Side-chain changes in a minibinder against Ena/VASP-like protein

The site on Ena/VASP-like protein posed a problem of mixed chemistry. Its β-strands displayed tryptophan, phenylalanine and tyrosine rings among lysines, an arginine and several amides. A binder had to cover that surface while compensating for the water it displaced from the polar groups.

Target sequence: LSTSEQSICQARASVMVYDDASKKWVPIKPGQQGFSRINIYHNTANNTFRVVGVKLQDQQVVINYSIVKGLKYNQATPTFHQWRDARQVYGLNFASKEEATTFSNAMLFALNVLSSPDSGDESF

Starting design, a helical minibinder of 66 residues: GLSAQERFLKQLNAMIILYFKLRAEAGLGKEVDEEEYAEALEVIKEMEEETARLFFNNVMPLMMEN

Here is the predicted structure of the unmutated complex.
């Protein structure tokens, strides 16, 4: 973590990916079930955001995902959210609806900032 | 016993098997292993109907995009 980054949310979720070959959702790290603490970090120096998940059991980083402009974040159920890129479909299976809502609000905030023509021009 | 997270994943994966079985029956995909399908049906039998609808309508479309 850099000193210019601040967490804008924390939530517990299992981090999953969809495996096209087996037609199944599986843990993003093979053989690794269980909760991770998922943060969205805001780099305030350049208005970028990333999703960082650290496995609660062993503190392994299981996801470090730069949020890109135009990311389609799907709140598919109250506790399961997903998005995709050209490589994979990612899923977050949240520990609770409250944590899912907290995370999705922060993600939507990040996406809104990224969709602004020049975030440096807006007053907050 | 199974955690809530493990149960959720099992339900989601069962719905995916059902989806591909329906596609195979419509001539739109490969045959699904019959043992896996039978196991999936047992899981789906225990699911609330609204949960199954959410998986089919909301989760699976994004997974199937190209």
């Amino acid at each position: 973590l850099s000193t210019s980054e601040q967490s804008i949310c924390q939530a517990r979720a299992s981090v999953m990916v969809y495996d096209d070959a087996s037609k199944k959702w599986v843990p993003i790290k093979p053989g690794q079930q269980g909760f991770s603490r998922i943060n969205i970090y805001h780099n305030t120096a350049n208005n970028t955001f990333r999703v960082v998940g650290v496995k609660l059991q062993d503190q392994q980083v299981v996801i470090n995902y730069s949020i890109v402009k135009g990311l389609k974040y799907n709140q598919a159920t109250p506790t399961f959210h997903q998005w995709r890129d050209a490589r994979q479909v990612y899923g977050l299976n949240f520990a609770s609806k409250e944590e899912a809502t907290t995370f999705s609000n922060a993600m939507l905030f990040a996406l809104n900032v990224l969709s602004s023509p020049d975030s440096g021009d807006e007053s907050f | 016993g199974l955690s809530a997270q493990e149960r959720f994943l099992k339900q989601l994966n069962a719905m995916i098997i059902l989806y591909f079985k329906l596609r195979a029956e419509a001539g739109l995909g490969k045959e699904v292993d019959e043992e896996e399908y039978a196991e999936a049906l047992e899981v789906i039998k225990e699911m609330e109907e609204e949960t199954a609808r959410l998986f089919f309508n909301n989760v699976m479309p994004l997974m199937m995009e190209n």

All structures were computed, and every verdict on binding was a prediction drawn from a modelled interface, not a measurement. Each mutant was made from and compared with the best design so far, called the template.

Q5L+M60L+M63P was predicted to bind worse than the starting design. Binder Q5 had touched target F35 and hydrogen-bonded to N93, while binder M63 had rested against target Y18 and W25, its backbone bonded to R84. Binder M60 had no lasting contact. The mutant could not be placed reliably. Loss of the amide or distortion of the third helix by proline could have been responsible, but the effects were not separable.

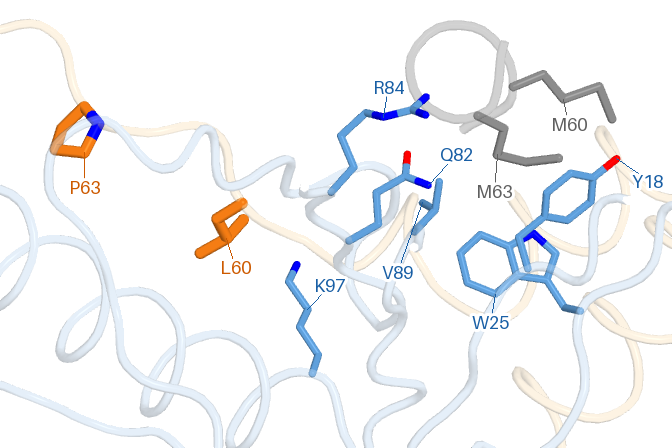
M63P and M60L overlaid on the template's pose near target Y18, W25 and R84, with old side chains gray, new ones orange and target residues blue. In every panel, a dashed line is a polar contact in that particular model; the discussion ignores those that don't recur across predictions.

Q5R alone was a poorer predicted binder. Its position on the target was uncertain, so no new contacts could be assigned. Arginine can donate hydrogen bonds, but it is longer than glutamine and charged, and it may have fitted less well where the first helix met target F35 and N93.

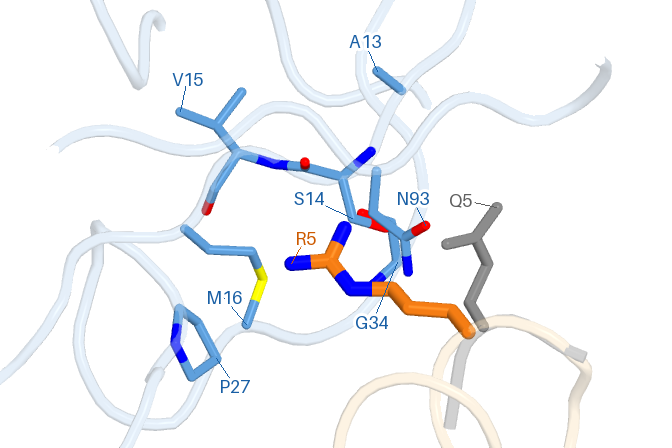
Q5R overlaid on the template's pose near target S14, M16 and N93.

L62F was predicted to boost binding greatly, and this mutant became the template. In the third helix, leucine had lain against target K72, Q82, W83 and R84. Phenylalanine met N74, Q82, W83 and R84 and kept the backbone hydrogen bond to R84. A broad, flat ring probably covered this patch more fully than a branched chain did. Elsewhere, binder I16 lost contact with target K23.

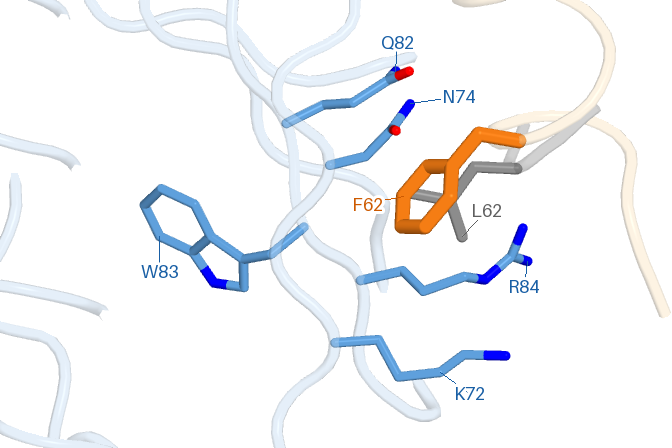
L62F among target K72, N74, Q82, W83 and R84.

With L12R, the design was predicted to bind far worse. Leucine had projected from the first helix onto target W25 and F80, and the mutant had no dependable placement. Burying a long, charged side chain against those rings would probably have cost much of its hydration with little in return.

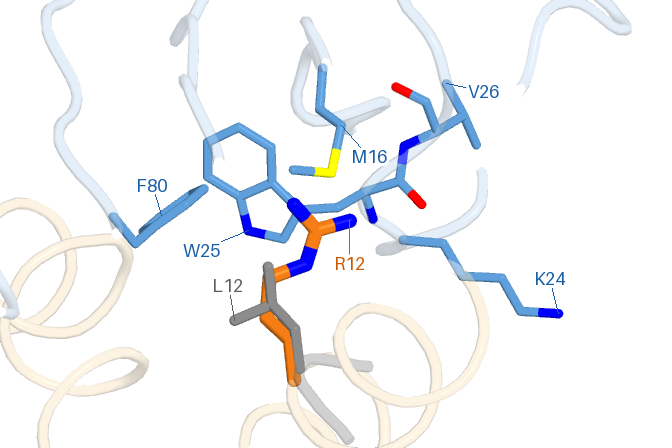
L12R superimposed on the template's pose beside target M16, W25 and F80.

I16T+M64F+E65P gave a better predicted binder and was carried forward. In the first helix, isoleucine had touched target Y18 and W25, whereas threonine touched only Y18. In the binder's tail, M64 had merely grazed target Y18 and R84, and phenylalanine settled against Y18. Proline exchanged the glutamate's backbone hydrogen bond to target R84 for packing against it, and binder Q5 gained contact with target Q33. Ring contact and a stiffer tail were plausible benefits, though no single mutation could be credited.

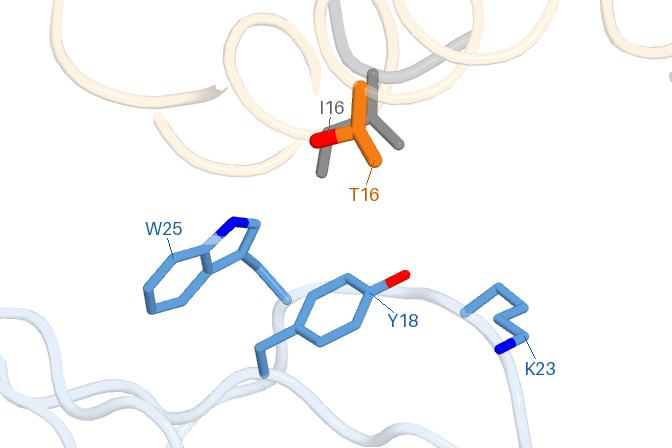
I16T beside target Y18, K23 and W25.

N13Q+V59N+M63N was predicted to diminish binding sharply. Binder N13 had touched target K24 and W25 and hydrogen-bonded to the W25 backbone. On the third helix, V59 had covered target A76 and F80, and binder M63 had covered target Y18 and W25. No trustworthy arrangement emerged for the mutant. Replacing two nonpolar side chains with amides seemed a likely cost, although the longer residue at position 13 may also have contributed.

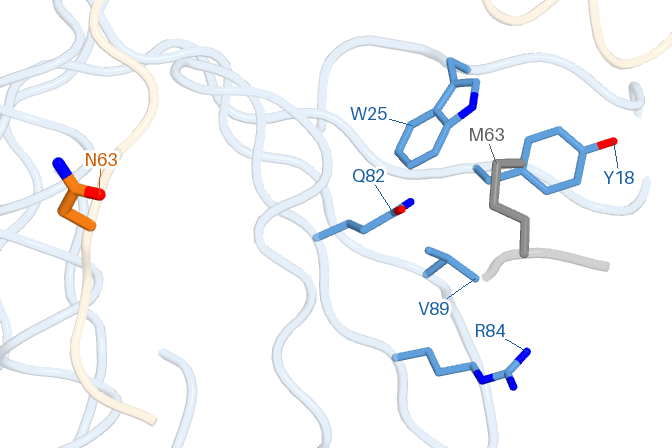
M63N overlaid on the template's pose near target Y18, W25 and R84.

G29S left predicted binding about the same, and the template kept its glycine. Neither residue made a persistent contact from this binder loop, so the added hydroxyl presumably had nothing on the target to engage.

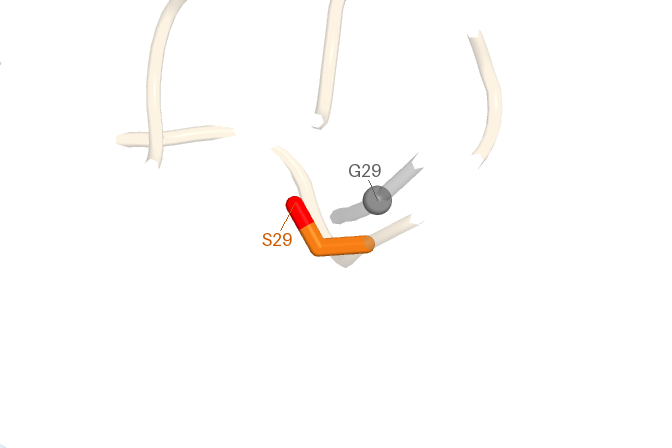
G29S, with no target residue near enough to be drawn.

Q5L+N13E+T16A was a much poorer predicted binder. All three positions lay on the first helix, where the glutamine had touched target S14, Q33 and F35, the asparagine had bonded to the backbone of target W25, and the threonine had met target Y18. The modelled complex was too uncertain to show what replaced those contacts. Removing two amides, adding a charge and shortening a side chain could each have mattered.

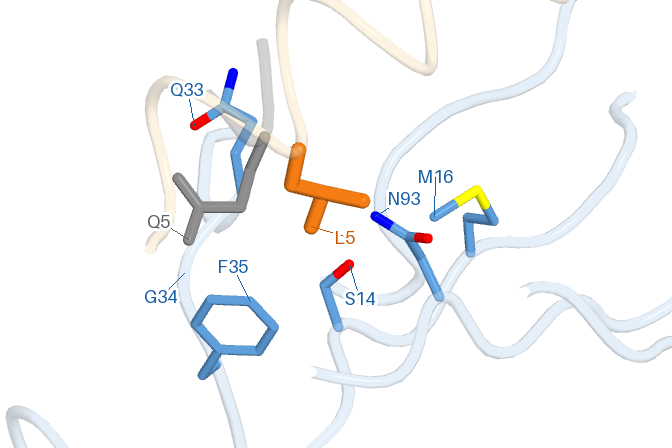
Q5L superimposed on the template's pose near target S14, Q33, F35 and N93.

The F20L mutant was predicted to bind better and became the template. Both side chains reached from the first helix to target K23. Elsewhere, binder Q5 lost its contact with target Q33, and binder M63 lost its backbone hydrogen bond to target R84. Leucine may have suited the lysine's hydrocarbon stem, but the contacts did not explain the gain.

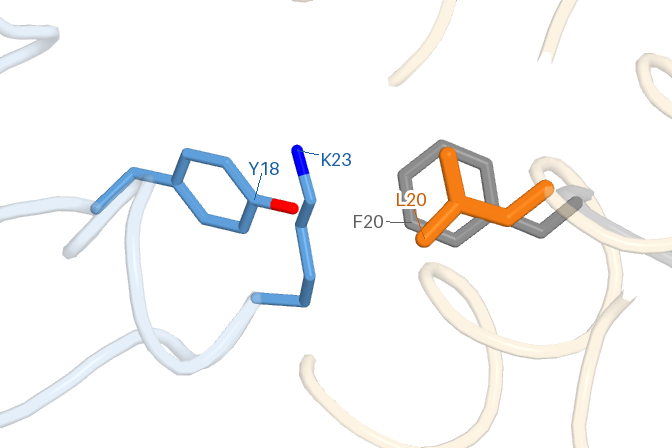
F20L beside target Y18 and K23.

L12Y was predicted to diminish binding severely. It replaced the leucine seated on target W25 and F80, and the binder no longer had a well-defined position. Tyrosine might have crowded those rings or buried its hydroxyl without a partner. Together with L12R, this suggested little tolerance here for larger, more polar side chains.

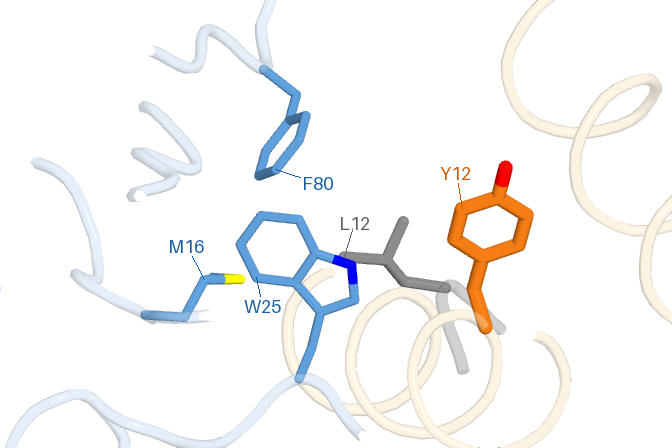
L12Y overlaid on the template's pose against target M16, W25 and F80.

For L9M, predicted binding was essentially unchanged, so leucine stayed. From the first helix, leucine had touched target M16, W25 and P27, while methionine touched W25, V26 and P27. Binder M63 also regained its backbone bond to target R84. One nonpolar side chain apparently stood in for another, with a shifted footprint.

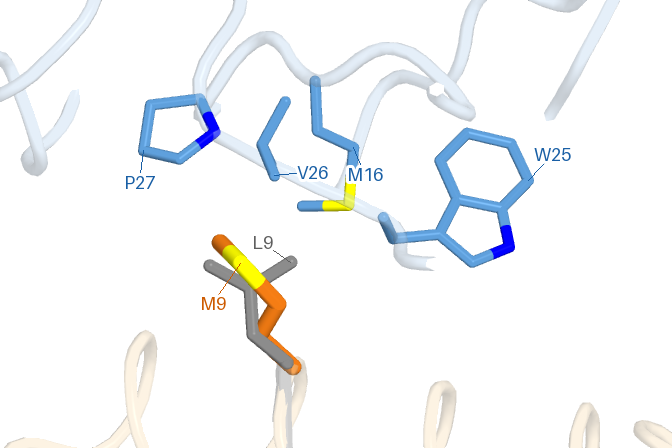
L9M among target M16, W25, V26 and P27.

E6N+N13W+F62H was predicted to bind much worse. Binder E6 had touched target Q33, and binder N13 had bonded to the target's W25 backbone. Binder F62 by then spanned target K72, N74, Q82, W83, R84 and V89. The mutant's contacts could not be read with confidence. A smaller, more polar ring at 62 and a bulky indole in place of the amide at 13 were both plausible liabilities, but neither was tested alone.

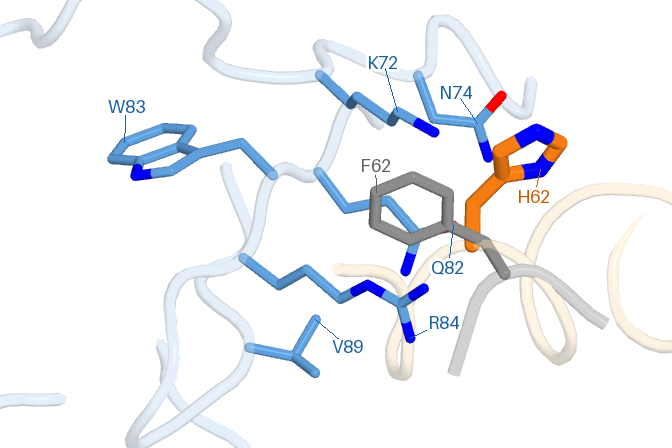
F62H superimposed on the template's pose among target K72, N74, Q82, W83, R84 and V89.

F8K+N13Q+N58S made a far poorer predicted binder. On the first helix, F8 had packed against target M16, F80 and N93, whereas lysine hydrogen-bonded to T79 and N93. Glutamine at 13 kept the bond to the target's W25 backbone and added one to that of K23. Serine at 58 lost the bond to the target's A76 backbone. Binder Q5 gained bonds to the backbone of target N93 and F94, but binder L9 parted from target W25 and P27, and binder E6 from target Q33. The new hydrogen bonds apparently did not repay the lost packing.

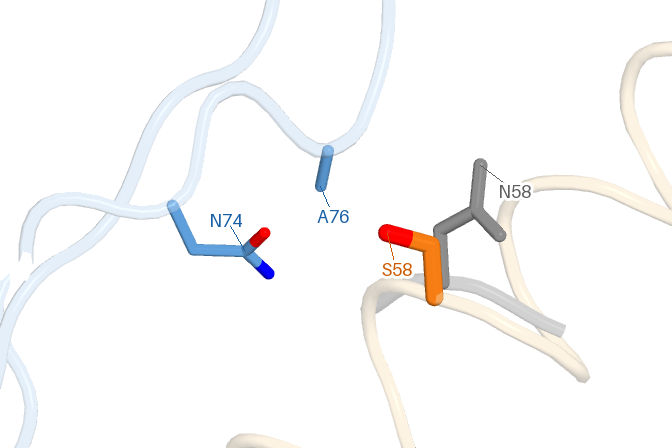
N58S beside target N74 and A76.

N58Y was predicted to bind about as well as the template and was not kept. Like asparagine, tyrosine on the third helix touched target A76 and bonded through its own backbone to target N74. The hydrogen bond to the A76 backbone disappeared, which suggested that it was dispensable or that the ring made up for it.

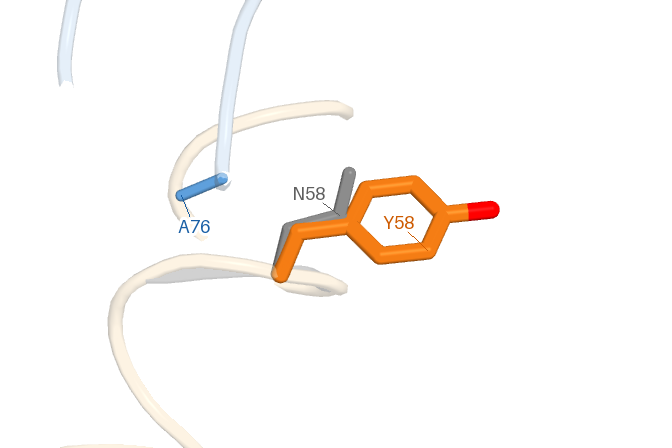
N58Y next to target A76.

L12I made no appreciable difference to predicted binding, and leucine was retained. Isoleucine preserved the contacts with target W25 and F80, while binder M63 recovered its backbone bond to target R84. Unlike arginine and tyrosine, it matched leucine in size and nonpolar character, which probably explained the tolerance.

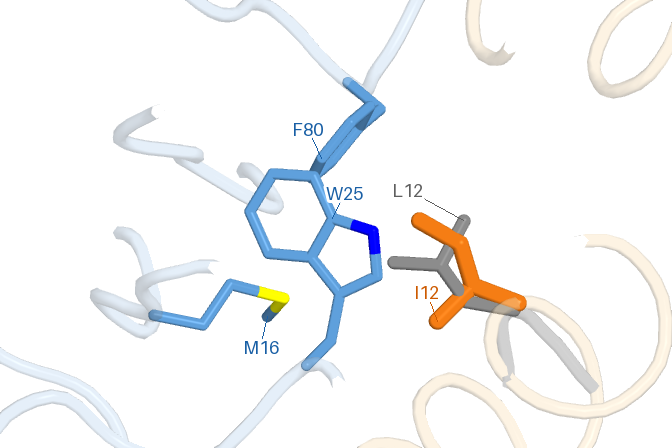
L12I against target M16, W25 and F80.

L9N+L12V+F62I was predicted to diminish binding greatly. Asparagine at 9 kept target M16 but lost W25 and P27, and valine at 12 kept target W25 but lost F80. Isoleucine at 62 packed only against target N74 and Q82, though its backbone still bonded to R84. Binder M63 regained its own bond to that arginine, while binder Q5 and E6 lost target F35 and Q33, respectively. Three smaller side chains together probably left too much of the site uncovered.

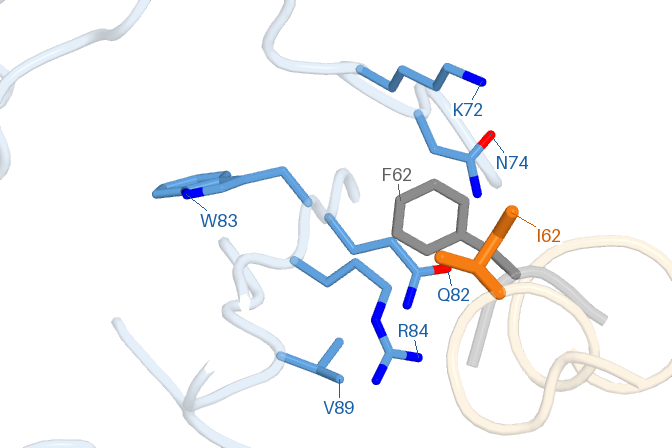
F62I among target K72, N74, Q82, W83, R84 and V89.

The best design of the series carried I16T+F20L+L62F+M64F+E65P. It was predicted to bind far better than the start, and its interface was modelled with confidence.

Final sequence: GLSAQERFLKQLNAMTILYLKLRAEAGLGKEVDEEEYAEALEVIKEMEEETARLFFNNVMPFMFPN

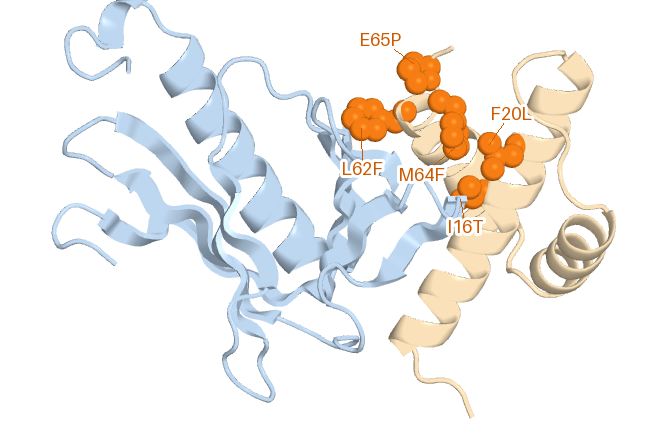
The whole final complex, with the target pale blue, the binder pale orange and the side chains that differ from the start as orange spheres.

Overall, the predictions favored nonpolar cover over the target's aromatic residues. Binder F8, L9 and L12 together covered target M16, W25 and F80, while binder V59 and M63 met target F80, Y18 and W25 from the third helix. Position 12 suited leucine or isoleucine, and position 9 leucine or methionine. The clearest single gain came from phenylalanine at 62, against target Q82, W83 and R84, whereas leucine was preferred to phenylalanine at 20, beside target K23. Binder T16, F64 and P65 were favored as a group.

Around that core, the best design kept the hydrogen-bonding amides of Q5 and N13, directed at target N93 and the target's W25 backbone, although position 13 was only ever changed in combination. Tyrosine at 58 and serine at 29 were tolerated. The predictions argued against arginine at 5 or 12 and tyrosine at 12. They also disfavored combinations that put proline at 63, or that made the core side chains smaller or more polar, even when new hydrogen bonds formed.